Biochemist: Which surface of the target does the binder cover?

Structural biologist: The target is an endonuclease domain-containing protein from Flavobacteriaceae, possibly just one domain of it. The binder, a helical 77-residue minibinder, covers strands, loops and helical segments bearing both hydrophobic and basic side chains. Every structure and outcome here is computed, not measured.

Biochemist: The target's sequence is: MKIHNYKTLEAKRKALRRNGTAAESVLWKSLQKRKLKGRKFRRQHSILYFIVDFYCPQEQLIIELDGAYHSDLVQHNYDLERTKILERLGFKLIRFENKLVFEDIETVLNQIISKFQ

The starting binder is: MSEREIEKLAAIMKIVSRVQVATFDGGPPAAMRSIAAEIRSAMENLGVTEEEIVEAGKLTDDEDDLKLLDEILELVQ

Co-folded model of the target and the binder:
Amino acid sequence: MKIHNYKTLEAKRKALRRNGTAAESVLWKSLQKRKLKGRKFRRQHSILYFIVDFYCPQEQLIIELDGAYHSDLVQHNYDLERTKILERLGFKLIRFENKLVFEDIETVLNQIISKFQ
Amino acid sequence: MSEREIEKLAAIMKIVSRVQVATFDGGPPAAMRSIAAEIRSAMENLGVTEEEIVEAGKLTDDEDDLKLLDEILELVQ
């Protein structure tokens, strides 16, 4: 493998990790410290055997940020089964693409608020 | 799962969520008493056990939640 190709692959992997982490960080700045209508959120929270990106206990609301990449049928079926279980247990679940967090955070926040009781 | 099993687990997860709210709020005594009453009701009406609640609390992986849950369980007794 040529040195240039290795550095390019590592840079791409770092950019992908930073973009997912960055979207979480951008949303977290709006959710932390009860900033959104006085609700407390937790990051990377375990519910049963599932890890969720953000969770608001007061609303039983799960928020997941998702890259626009869900081409794997196995991953898609896992997400569908996971959603069914969580919803049957009384959780509300909302998903956003990472790019929407970057491009229109106000729409993301308004949709989150729309799930509040 | 059966409808009964769903009811039990949903009740357990609601209790855990309320503990998390109370932990964030610093463990207010009124919230702790209210949660203890909810636990007592789940045990009496749905057959929920203390072990099931403790196990669900452990899955939150948060020591402050577990500490408050232990204090609340003392109120149940």

That is our first reference, the design each candidate must beat. Is it true that M13N in the binder would leave binding unaffected?

Structural biologist: Met13, on helix 1, rests against the target's Leu48 and Phe91. With asparagine, predicted binding drops sharply. No reliable pose emerges, probably because a short polar amide cannot fill that greasy patch.

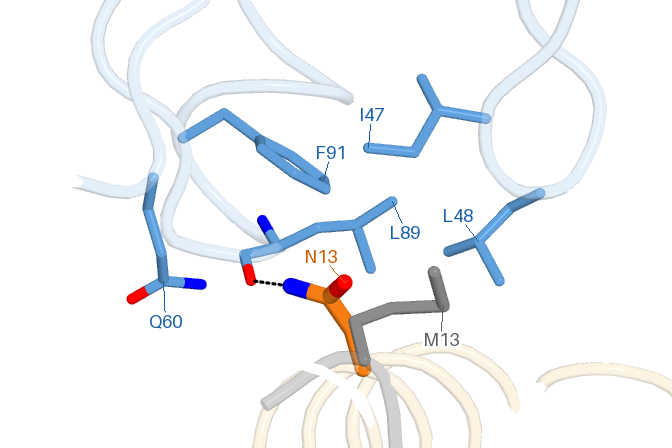
M13N near the target's Leu48, Leu89 and Phe91, with the old side chain gray, the new one orange and target residues blue. Dashes in these pictures mark polar contacts in a single prediction; the text goes by what most predictions agree on, which may be fewer bonds.

Biochemist: Any binding benefit from L59I?

Structural biologist: Leu59, on helix 3, contacts the target's Leu48 and Tyr49. The substitution is a severe predicted liability. The binder has no convincing placement. Isoleucine is equally hydrophobic but branches nearer the backbone, so shape probably matters here.

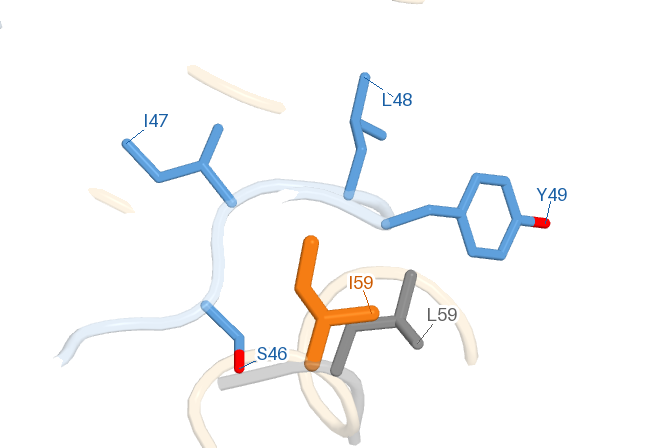
L59I overlaid on the reference pose, beside the target's Leu48 and Tyr49.

Biochemist: Does L9M+D65N weaken binding?

Structural biologist: Leu9 lies against the target's Leu48 and Leu89, while Asp65, on helix 4, forms a salt bridge with its Arg42. Yes, predicted binding weakens greatly. The pose becomes uncertain, and either altered packing or the lost charge could be responsible.

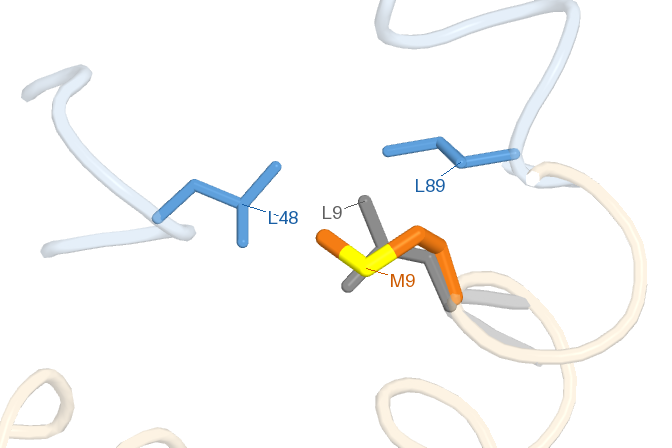
L9M overlaid on the reference pose, beside the target's Leu48 and Leu89.

Biochemist: Would D62E leave binding unaffected?

Structural biologist: Asp62, in a binder loop, also pairs with the target's Arg42. No, predicted binding rises, and this candidate becomes the reference. Yet the longer glutamate only grazes Arg42, so the contacts don't explain the gain.

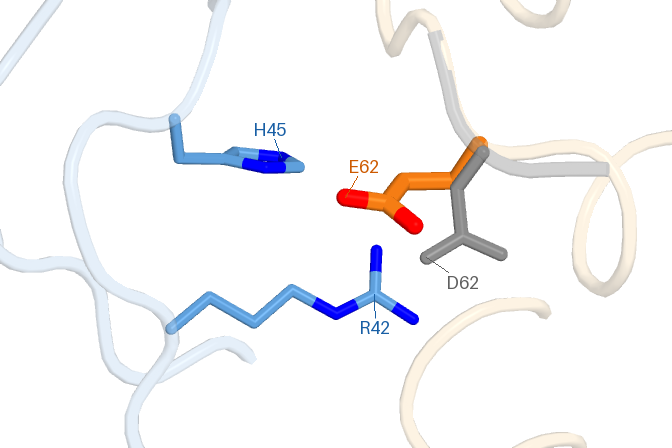
D62E with the target's Arg42 and His45.

Biochemist: Is there any benefit from S17A?

Structural biologist: Ser17 hydrogen-bonds to the target's Tyr55 and touches its Gln60. None, modelled binding is weaker. Alanine merely brushes Tyr55 and Pro57, and the missing hydroxyl may be costly in this setting.

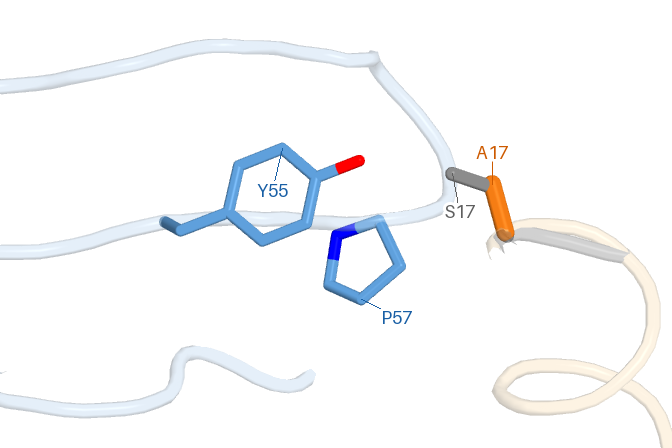
S17A with the target's Tyr55 and Pro57, the old binder overlaid on the new pose.

Biochemist: Does S17A+F24E weaken binding?

Structural biologist: Ser17 has those same contacts, and Phe24 leans on the target's Lys40, Arg42 and Pro57. No, predicted binding strengthens greatly, making this the new reference. Ala17 now meets Gln60. Glu24 forms a salt bridge with Arg42, lies against Lys40 and makes a backbone hydrogen bond with Arg34. Since S17A alone scored worse, F24E earns the credit, presumably because an acid suits this basic cluster.

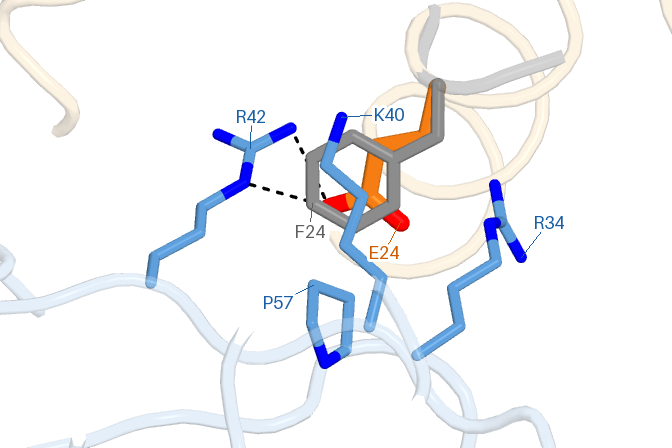
F24E among the target's Arg34, Lys40, Arg42 and Pro57.

Biochemist: Is it true that L59E+D65P would make no difference?

Structural biologist: Leu59 still sits on the target's Leu48 and Tyr49, and Asp65 pairs with Arg42. No, predicted binding falls steeply. Glu59 keeps touching Leu48 and hydrogen-bonds to its backbone but loses Tyr49, while Pro65 makes no lasting contact. Glu24 and Glu62 gain salt bridges, but the binder's Gln20 loses its hydrogen bond to His45, and Asp25 its bridge to Arg34. Either substitution could be to blame.

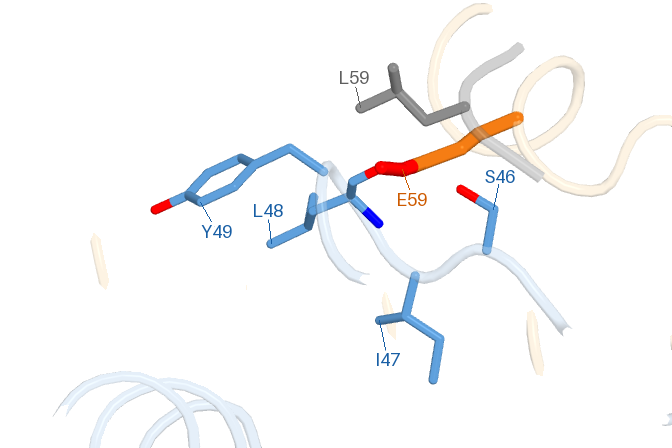
L59E beside the target's Ile47, Leu48 and Tyr49.

Biochemist: Any benefit from A10L+E24Y?

Structural biologist: Ala10 nestles against the target's Leu89, and Glu24 engages Arg34, Lys40 and Arg42. None, the pair is a major predicted liability. No dependable pose is found. Leucine may crowd Leu89 and tyrosine gives up the charge, but the effects cannot be separated.

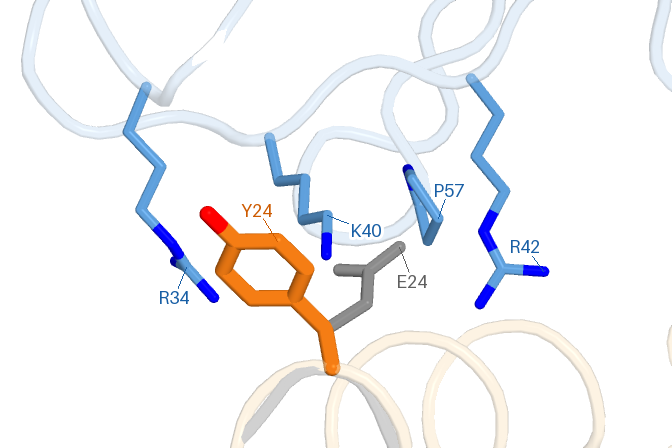
E24Y overlaid on the reference pose, near the target's Arg34, Lys40 and Arg42.

Biochemist: Does I6Q+L59Y weaken binding?

Structural biologist: Ile6 rests on the target's Arg88, and Leu59 on Leu48 and Tyr49. Yes, by a wide margin in the prediction. Gln6 hardly reaches Arg88 or Leu89, Tyr59 retains only Leu48, and the binder's Glu3 loses its salt bridge to Arg88. Poorer packing at either site could contribute.

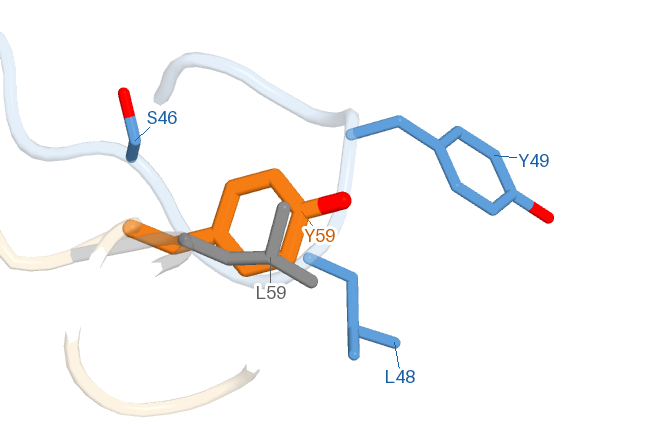
L59Y beside the target's Ser46, Leu48 and Tyr49.

Biochemist: Would I6D leave binding unchanged?

Structural biologist: It replaces that same isoleucine against Arg88. No, predicted binding drops heavily. Asp6 does form a salt bridge with Arg88, but Glu3 loses its own. Apparently one ion pair replaces another while hydrophobic packing is sacrificed.

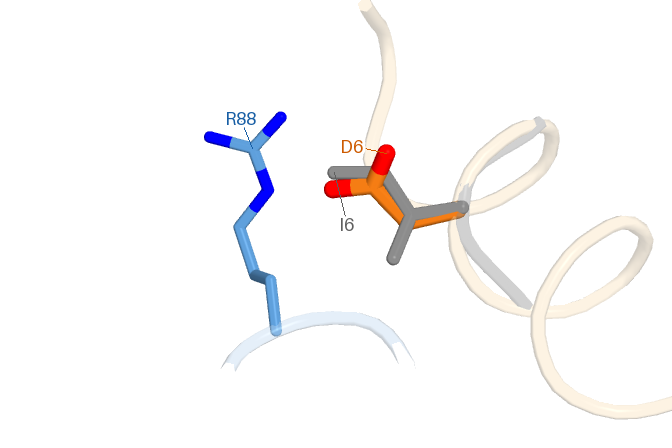
I6D with the target's Arg88, the old binder overlaid on the new pose.

Biochemist: Any binding benefit from E24D+D61L?

Structural biologist: Glu24 sits in the target's basic cluster, whereas Asp61, in a loop, has no stable partner there. Yes, a predicted benefit, and this becomes the reference. Asp24 keeps the earlier contacts and adds a salt bridge to Lys40. Glu62 now bridges to Arg42 and touches His45. Leu61 makes no lasting target contact, and this comparison alone cannot divide the credit.

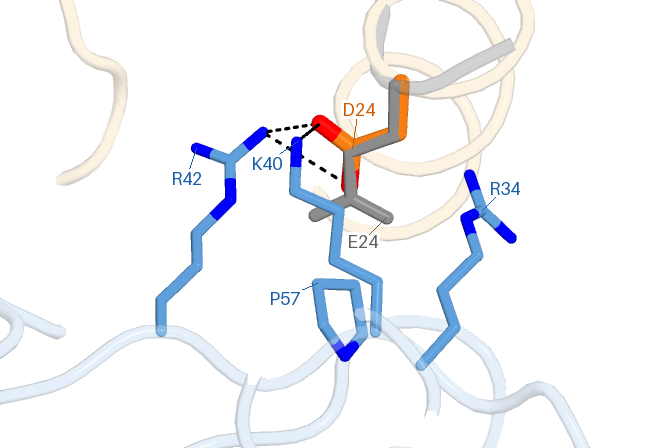
E24D among the target's Arg34, Lys40, Arg42 and Pro57.

Biochemist: Does T23D+E51S weaken binding?

Structural biologist: Neither Thr23 on helix 1 nor Glu51 on helix 3 holds steadily to the target. Yes, modelled binding weakens. The replacements make no steady contact either. Asp24 gains a salt bridge with Arg34 but loses its backbone bond there and its packing against Lys40, and Gln20 slips off Arg42. The harm looks indirect.

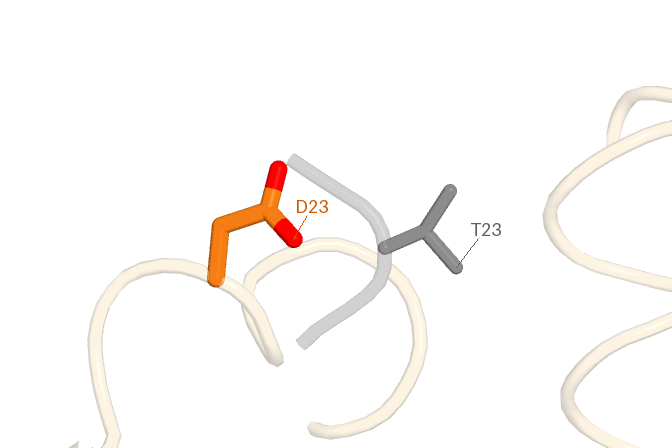
T23D, with the old binder overlaid on the new pose and no target residue close enough to draw.

Biochemist: Is it true that A17S+Q20E would leave binding unaffected?

Structural biologist: Ala17 touches the target's Gln60, while Gln20 lies against Arg42 and Pro57 and hydrogen-bonds to His45. Yes, predicted binding is essentially unaffected, so the reference stays. Ser17 regains Tyr55, and Glu20 adds a salt bridge and a backbone hydrogen bond with Arg42. However, Glu62 loses Arg42 and His45, so the acids may be competing.

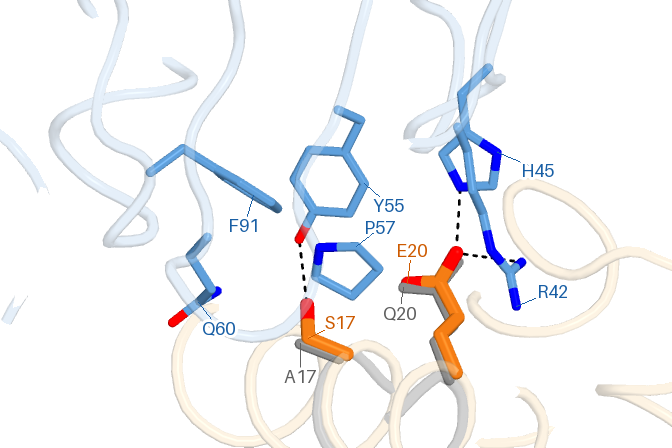
A17S+Q20E with the target's Arg42, His45, Tyr55 and Gln60.

Biochemist: Any benefit from D24E?

Structural biologist: Asp24 bridges to the target's Lys40 and Arg42 and has its backbone bond with Arg34. No benefit and no harm are predicted. Glutamate gives up only the Lys40 salt bridge, so either acid seems to serve. That hints that D61L drove the earlier gain, though no contact of Leu61 explains it.

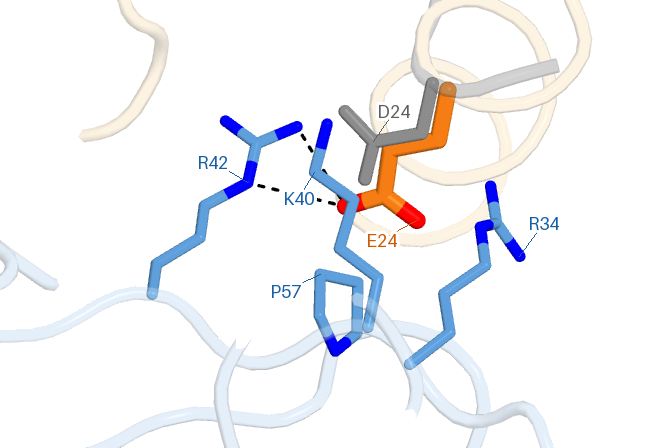
D24E among the target's Arg34, Lys40, Arg42 and Pro57.

Biochemist: Does K14Q weaken binding?

Structural biologist: Lys14 only skims the target's Gln60. No, predicted binding looks unaffected. Glutamine skims it too, suggesting a peripheral position.

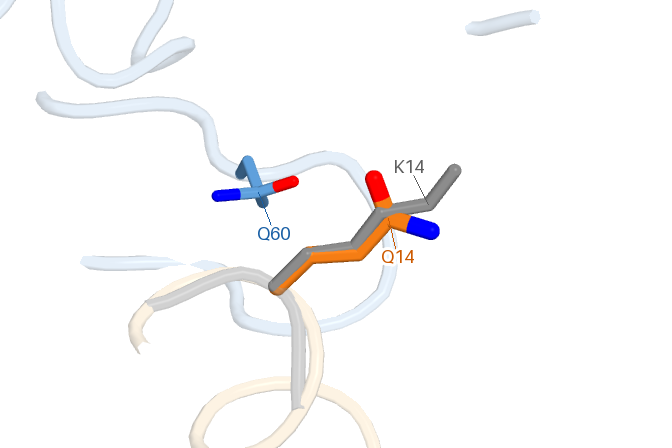
K14Q near the target's Gln60.

Biochemist: Would Q20E+E62D leave binding as it is?

Structural biologist: Gln20 contacts the target's Arg42, His45 and Pro57, and Glu62 bridges to Arg42 and touches His45. Yes, modelled binding is about the same. Glu20 again adds its salt bridge and backbone bond with Arg42, while Asp62 scarcely reaches that arginine. Gain and loss may cancel.

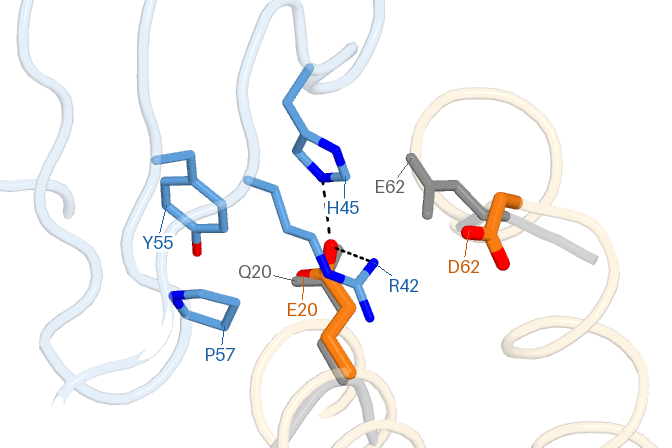
Q20E+E62D with the target's Arg42, His45, Tyr55 and Pro57.

Biochemist: Which design comes out best overall?

Structural biologist: The one carrying S17A+F24D+D61L+D62E relative to the start. Its interface is confidently modelled, and its predicted binding is far better. Its sequence is: MSEREIEKLAAIMKIVARVQVATDDGGPPAAMRSIAAEIRSAMENLGVTEEEIVEAGKLTLEEDDLKLLDEILELVQ

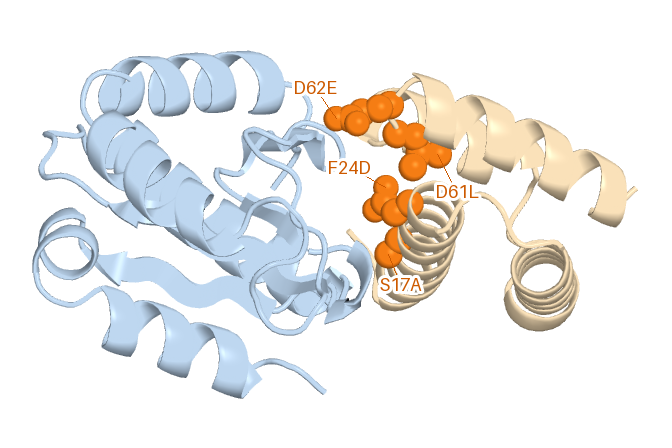
The final complex, with the target pale blue, the binder pale orange and side chains that differ from the start as orange spheres.

Biochemist: So what does this target want from a binder?

Structural biologist: The predictions favor hydrophobic packing at one end and acids at the other. The binder's Leu9, Ala10, Met13 and Leu59 cover the target's Leu48, Tyr49, Leu89 and Phe91, with Ile6 against Arg88 and Glu3 pairing with it. Position 24 wants aspartate or glutamate facing Lys40 and Arg42, supported by Asp25 at Arg34 and by Glu62 and Asp65 at Arg42. In between, Gln20 hydrogen-bonds to His45, Val21 rests on Pro57, and Thr60 contacts His45, Ile47 and Leu48. With an acid at 24, position 17 appears to accept alanine or serine.

The predictions argue against polar residues at 6 or 13, an aromatic ring at 24, and replacing Leu59, even with isoleucine. Adding another acid at Arg42 brings no evident gain.